# A minibinder against a DUF3768 domain

A proline on a target helix, flanked by leucine and valine, was the landmark of this site on a DUF3768 domain-containing protein from Alphaproteobacteria. All structures and rankings described here were computed rather than measured.

Target sequence: MQSRNEDACLPSNNDRSARIRQLNDALRTGNGEGQLLVTPGVLNLANGTLPVVIALLHGFDDFSDDNDPHGEHDFGAFNYRGEKLFWKINYYDRSLRFGSDDPANPAITTRVLTLLLAREY

Starting binder, 68 residues: QIVIAEFDGFLVYYDENGDGVVITQPANFTREQLEELLENLKKLLEKISPEERPALRALIDMVERLLQ

This is the structural model for those sequences.
Amino acid sequence: MQSRNEDACLPSNNDRSARIRQLNDALRTGNGEGQLLVTPGVLNLANGTLPVVIALLHGFDDFSDDNDPHGEHDFGAFNYRGEKLFWKINYYDRSLRFGSDDPANPAITTRVLTLLLAREY
Amino acid sequence: QIVIAEFDGFLVYYDENGDGVVITQPANFTREQLEELLENLKKLLEKISPEERPALRALIDMVERLLQ
């Protein structure tokens, strides 16, 4: 019987996805670092009720294996005033010029959540 | 980024490419900003439809917790 040697704790895809999900959830719920970008289409739809739309974003929990297969919570859709809205988190470097080299590392990543109309996607 | 407007109690500034409006999240507000946001959210609550009030109340509750 051979003993198993576990010399190092290497990051797994589950561990990485969980770190990304935590950072994404924090941004979506207004509890974390990042930018919330709202398109002109959403701003016009809200027309003075933007806080209601943001509150709906905060409460979003409609994640499933079909729409969120990696469990990163980086995209969703919901309805407001008869319009379908999308939200999506993109990962940029700190200059916002290129993609992040490691979305699980907030020190080198700028997280941007964009709230947009489905027809603007 | 420079704050250029207040919109519905959020601090608002345009993104540098002009493609949208960047909104400061409540967790990033100073206490003074949170207090102003809360006042504006309560005023908005009186003006919106009953079906929209539960979502806005949840945001108000969040802001109140941040002020504790």

That proline, the target's Pro51, was surrounded by the binder's Asp8, Phe10, Leu41, Leu44, Leu56 and Leu59. Nearby, the binder's third strand paired with the target strand running from Gln35 to Val38. Each candidate was made from the best design so far and compared with it.

## The second helix and the paired strand

The first candidate, with isoleucine in place of the binder's Ala55 and aspartate in place of Leu59, ranked far worse. The alanine had rested against the target's Leu56, and Leu59 against its Pro51 and Ala55. No reliable complex was predicted. Crowding by isoleucine or a charge on this nonpolar surface could have been responsible.

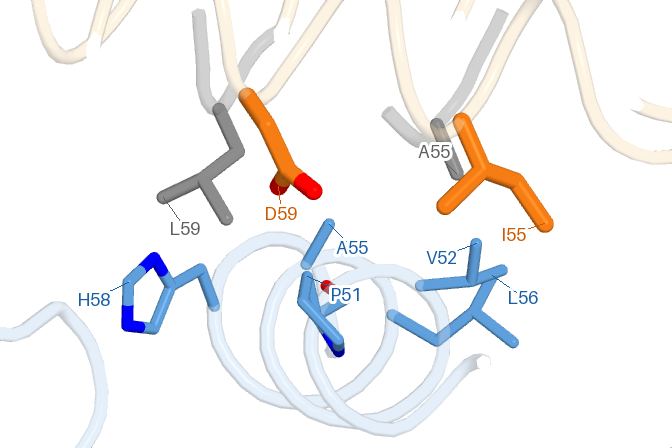
Ile55 and Asp59 laid onto the earlier pose near the target's Pro51, Ala55 and Leu56, with old side chains gray, new ones orange and target residues blue. The close-ups each come from a single predicted structure, whose polar contacts are dashed; the text goes by what most predictions agree on, which may be fewer bonds.

Leucine in place of Val21, with threonine in place of Val22, also ranked far worse. Val21 had shared backbone hydrogen bonds with the target's Val38 and touched its Leu43, while Val22 lay against its Gln35. The binder's placement became uncertain, perhaps because leucine suits a strand less well than valine does.

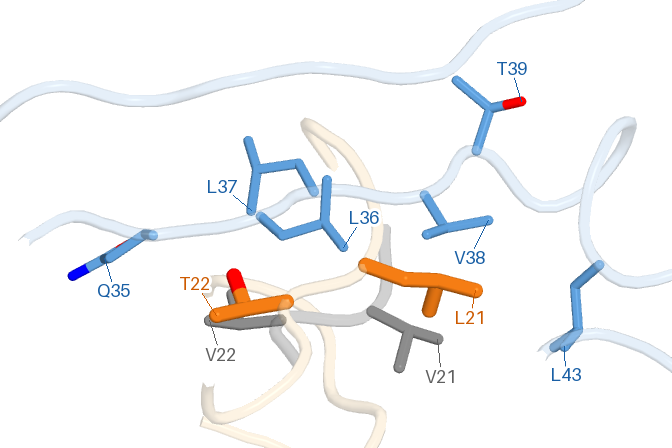
Leu21 and Thr22 beside the target's Gln35, Val38 and Leu43.

With phenylalanine in place of the binder's Ala55 and serine in place of Met62, the ranking was far worse. The original residues had met the target's Leu56 and Gly30, respectively, and the candidate had no dependable pose. A ring may not have fitted where a methyl group sat, though the shortening at 62 could also have mattered.

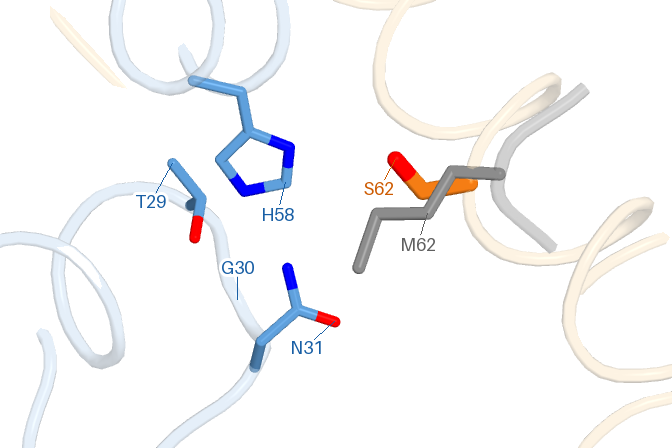
Ser62 laid onto the earlier pose near the target's Thr29, Gly30 and Asn31.

Arginine in place of Met62, on its own, ranked far better. Methionine had only leaned on the target's Gly30. Arginine kept that contact and added hydrogen bonds to Asn31 and the backbone of Thr29 and Gly30, suggesting that a long hydrogen-bond donor suited this loop's exposed carbonyls. Elsewhere, the binder's Phe7 reached the target's Asn47, Phe10 reached Leu50, and Gln25 bonded to His58. This became the best design so far.

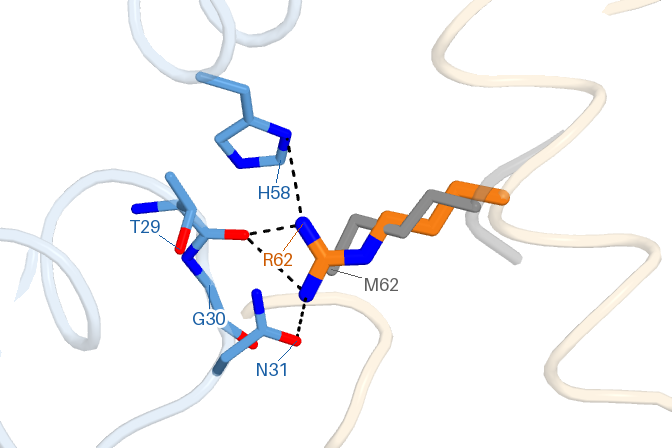
Arg62 with the target's Thr29, Gly30 and Asn31.

A candidate carrying glutamine in place of Ile23 and phenylalanine in place of Ala27 ranked far worse. Ile23 had paired with the backbone of the target's Leu36 and packed against Leu36 and Val38. Glutamine merely grazed Gln35 and Leu37, and Phe27 lost alanine's faint contact with Gly30. The binder shifted, and Phe7 lost its target contacts. A polar amide probably made a poor partner for these hydrophobic residues.

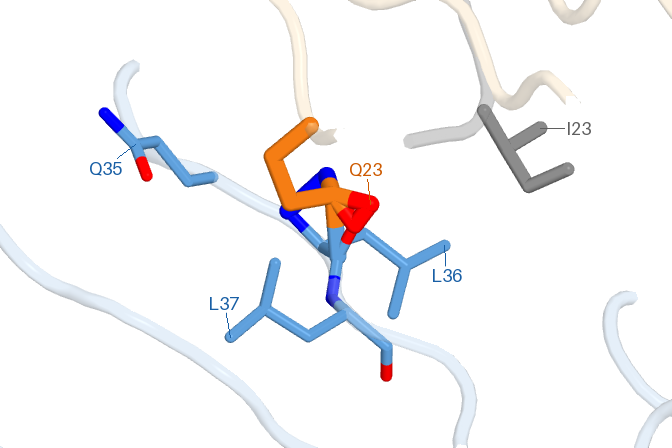
Gln23 near the target's Gln35, Leu36 and Leu37, with the old binder laid onto the new pose.

Tyrosine in place of Val22 and histidine in place of Arg62 left the ranking about level. Tyrosine kept the contact with the target's Gln35 and extended to Leu37, while histidine retained only the hydrogen bond to Gly30's backbone. A gain may have offset a loss, or both mutations may have mattered little. Neither was kept.

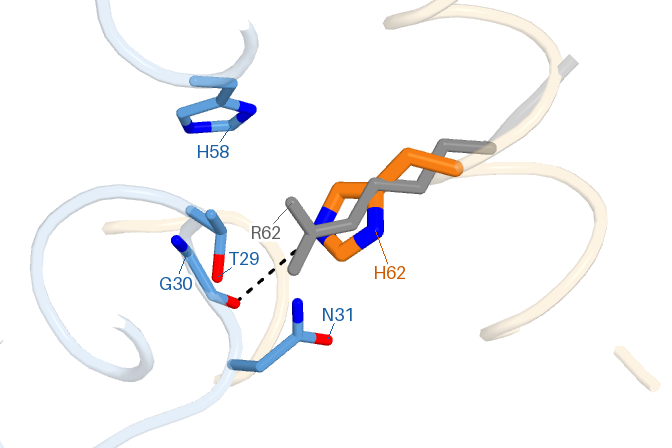
His62 with the target's Thr29, Gly30 and Asn31.

The ranking was far worse with glutamine in place of Glu52 and proline in place of Arg62. Glu52 had packed against the target's Val52 and Tyr80 and formed a salt bridge with its Arg81. No convincing pose emerged. Glutamine lacks the charge for that bridge, while proline disrupts helices and cannot donate arginine's hydrogen bonds, so either could have hurt.

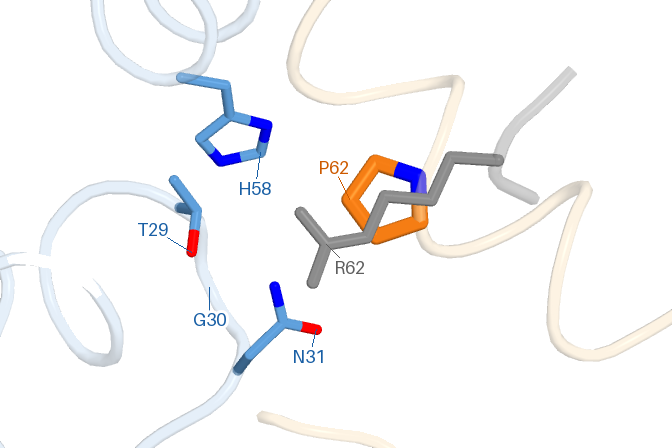
Pro62 laid onto the earlier pose near the target's Thr29, Gly30 and Asn31.

Leucine in place of Val21, this time with methionine in place of Ile23, ranked far worse. The backbone pairing survived and leucine still touched the target's Leu43, but methionine traded Val38 for Ile54. The binder's Phe7 lost the target's Asn47, and Asp8 lost Gly48. The longer side chains may have nudged that neighbouring loop away.

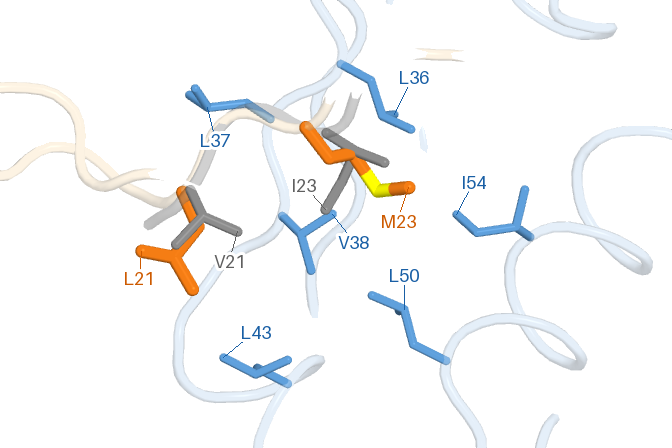
Leu21 and Met23 among the target's Leu36, Val38, Leu43 and Ile54.

Pairing phenylalanine in place of Glu52 with histidine in place of Arg62 ranked far worse. The ring still lay against the target's Val52 and Tyr80, but the salt bridge to Arg81 was gone, and Phe7 and Asp8 lost contacts too. Histidine again bonded only to Gly30. Since it had been tolerated alongside Tyr22, losing the glutamate was the likelier cause.

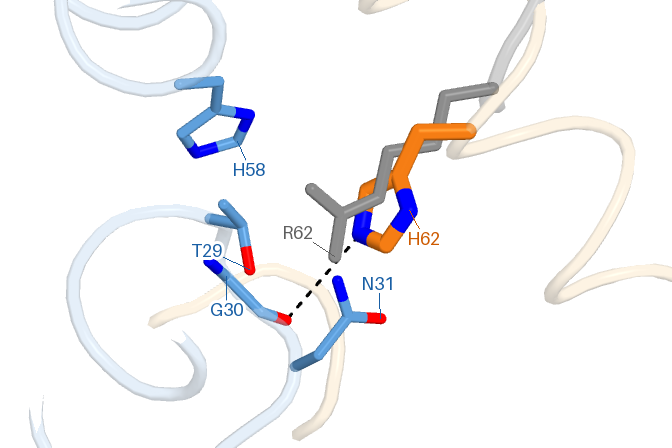
His62 near the target's Gly30 and Asn31.

## Around the target's Pro51 and strand edge

Valine in place of Ile23, together with tyrosine in place of Asn40, ranked better. Valine preserved the backbone pairing and the packing against the target's Leu36 and Val38. Asn40 had made no lasting contact, whereas tyrosine reached the target's Pro51, although Phe10 lost Leu50. Aromatic rings pack well on proline, a plausible source of the gain, but neither mutation was tested alone. Both entered the best design so far.

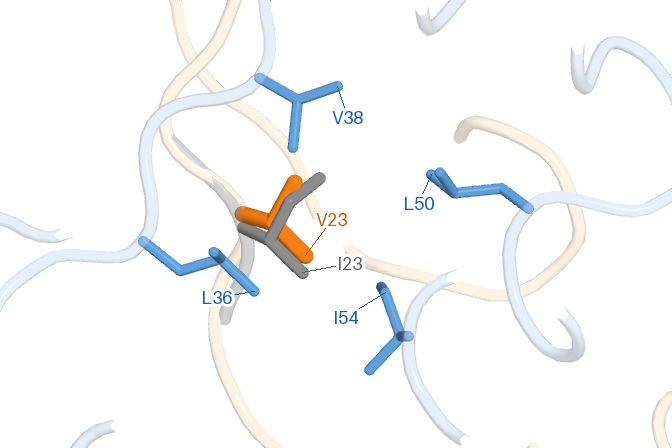
Val23 with the target's Leu36, Val38, Leu50 and Ile54.

Lysine in place of Leu44 and arginine in place of Leu59 made a candidate that ranked far worse. Both leucines had covered the target's Pro51, with Leu44 also touching Thr49. The prediction gave no trustworthy arrangement, consistent with charged groups being poorly accommodated around the proline.

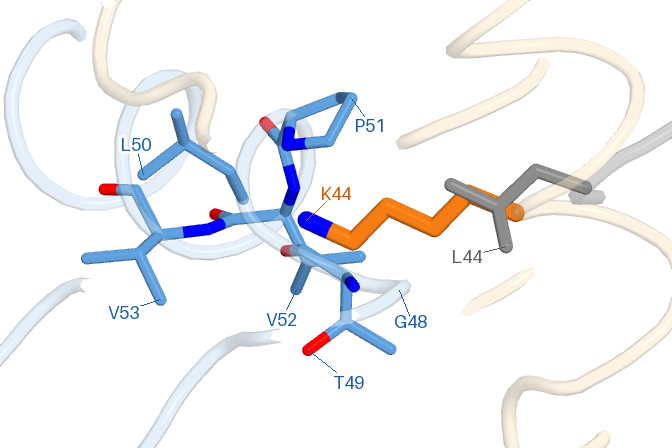
Lys44 laid onto the earlier pose near the target's Thr49 and Pro51.

There was little change in rank with leucine in place of Phe10 and glutamate in place of Asp19. Leucine held the target's Pro51 and exchanged Ile54 for Leu50, while glutamate, like aspartate, only skimmed Val38 through Pro40. The binder's Gln25 lost the target's Leu36 and His58. Position 10 apparently did not require a ring, but these mutations were not carried forward.

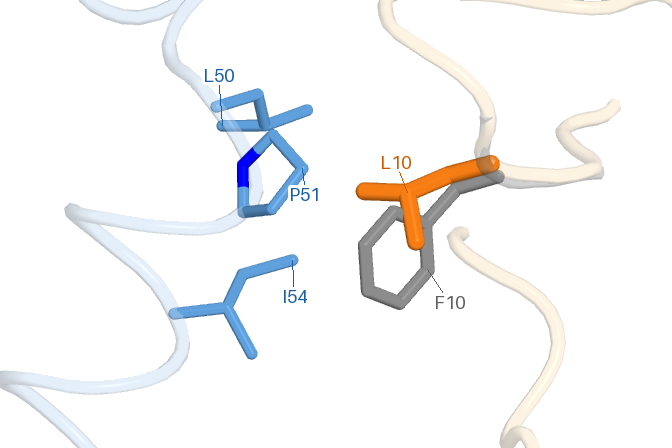
Leu10 with the target's Leu50, Pro51 and Ile54.

Glycine in place of Glu52, combined with glutamate in place of the binder's Ala55, ranked far worse. Glu52 had engaged the target's Val52, Tyr80 and Arg81, and the alanine had nestled against its Ala55 and Leu56. The binder could not be placed with confidence. Glycine removed the salt-bridging side chain and may have loosened the helix, while the new glutamate probably faced a tight, nonpolar spot.

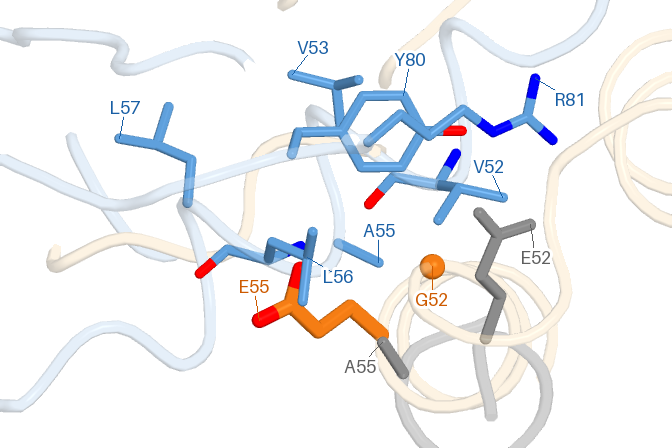
Gly52 and Glu55 laid onto the earlier pose near the target's Val52, Leu56, Tyr80 and Arg81.

## The binder's loops and the rim of the site

The single mutation of leucine in place of Gly20 ranked far worse. Glycine had only brushed the target from Leu37 to Pro40, yet the candidate had no reliable pose. Those slight contacts did not explain the result. The loop may have needed a backbone shape accessible to glycine, or lacked room for a side chain.

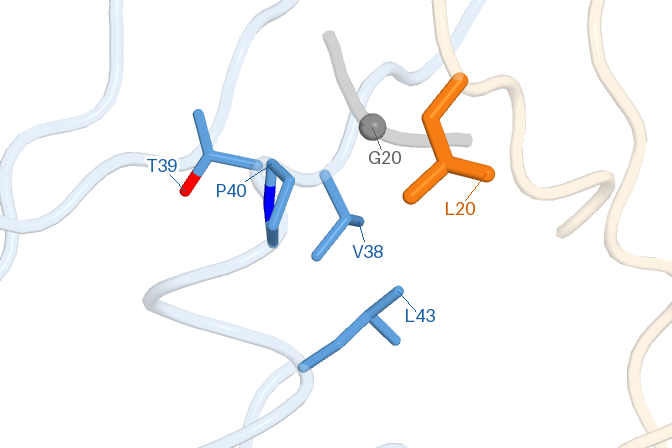
Leu20 near the target's Val38, Thr39, Pro40 and Leu43.

Serine in place of Asp8 with phenylalanine in place of Leu41 ranked far worse. Asp8 had hydrogen-bonded to the backbone of the target's Gly48, Thr49 and Leu50, whereas serine made no stable contact, and neighbouring Phe7 came away too. Phe41 still touched the target's Pro51, as leucine had. The contacts pointed toward the lost aspartate, whose carboxylate suits backbone NH groups at the start of a helix.

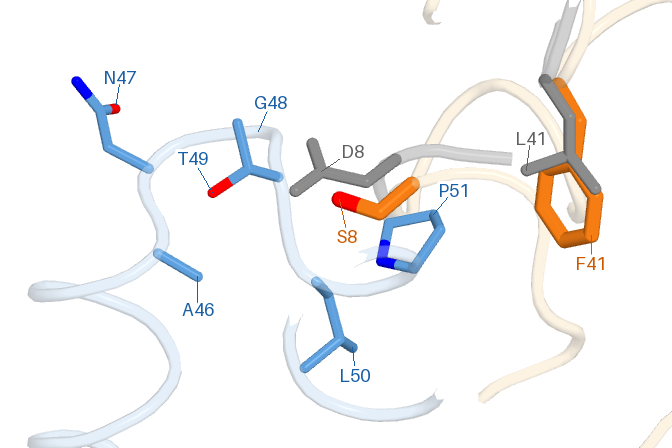
Ser8 and Phe41 near the target's Gly48, Thr49, Leu50 and Pro51.

A far worse ranking followed phenylalanine in place of Gln25 and glycine in place of Ala27. Glutamine had hydrogen-bonded to the target's His58 and the backbone of its Leu27. Phenylalanine packed against Leu27, Gly30 and Leu36 without those bonds, and glycine lost alanine's light touch on Gly30. Packing apparently did not make up for the polar contacts, though a more flexible loop may also have contributed.

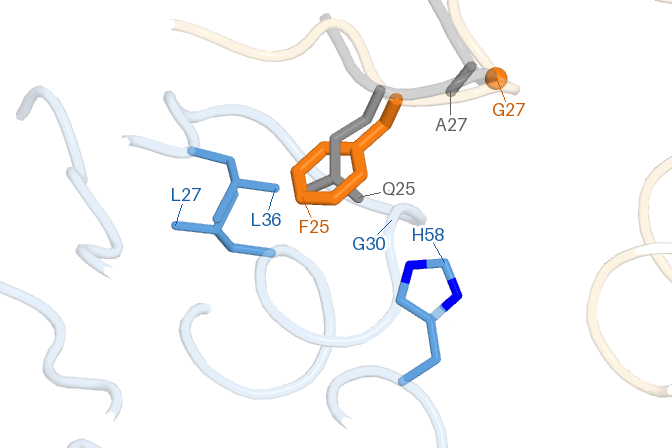
Phe25 and Gly27 with the target's Leu27, Gly30, Leu36 and His58.

With lysine in place of Val21 and aspartate in place of Glu52, the candidate ranked far worse. Lysine kept the pairing with the target's Val38 and the contact with Leu43, but brought a charge to that hydrophobic area. Aspartate bonded to Tyr80 yet lost the bridge to Arg81, probably for lack of reach. The binder's Val22, Ile48 and Leu56 also lost contacts.

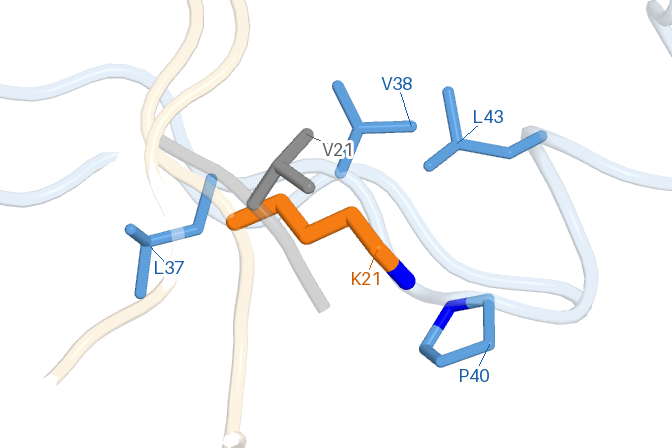
Lys21 beside the target's Val38, Pro40 and Leu43.

Methionine in place of Phe29 and proline in place of Ser49 ranked better, and both were kept. Position 29 made no steady target contact before or after, and proline only grazed the target's Arg81, which serine had not reached. The contacts offered little explanation, although proline may have stiffened the loop leading to Glu52.

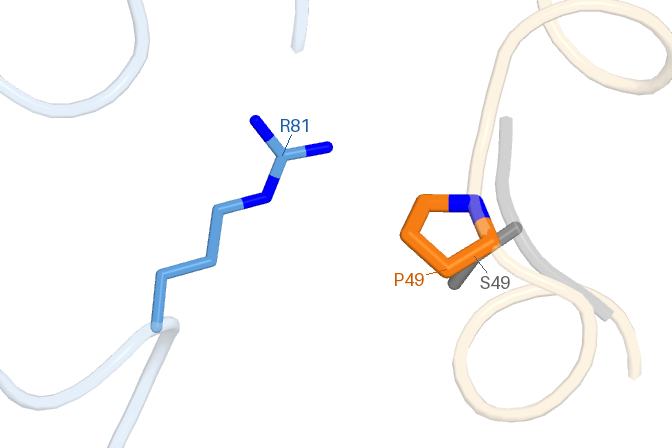
Pro49 near the target's Arg81.

## The interface as a whole

That candidate was the best overall, carrying Val23, Met29, Tyr40, Pro49 and Arg62. It ranked far better than the start and had a confidently predicted interface. In this model, Tyr40 also hydrogen-bonded to the backbone of the target's Gly48, while Arg62 retained only its bond to Thr29.

Final binder: QIVIAEFDGFLVYYDENGDGVVVTQPANMTREQLEELLEYLKKLLEKIPPEERPALRALIDRVERLLQ

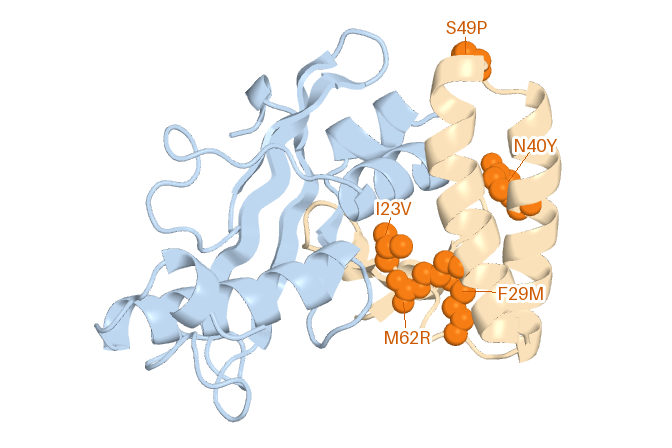
The final complex, with the target pale blue, the binder pale orange and side chains that differ from the start as orange spheres.

The predictions favored nonpolar cover around the target's Pro51, supplied by binder positions 10, 41, 44, 56 and 59 and joined by tyrosine at 40. Along the target's Leu36 and Val38, they favored backbone pairing with compact, beta-branched hydrophobic residues at 21 and 23. The polar contacts came from aspartate at 8 for the Gly48 to Leu50 backbone, glutamine at 25 for Leu27 and His58, and glutamate at 52 for Arg81. Arginine at 62, facing Thr29 through Asn31, gave the only gain traced to a single mutation.

The predictions argued against replacing Gly20 with a bulky residue. Evidence from paired mutations, which was less conclusive, also argued against enlarging the binder's Ala55, putting charges at 44 or 59, placing long or polar side chains at 21 or 23, and shortening or neutralizing Asp8 or Glu52.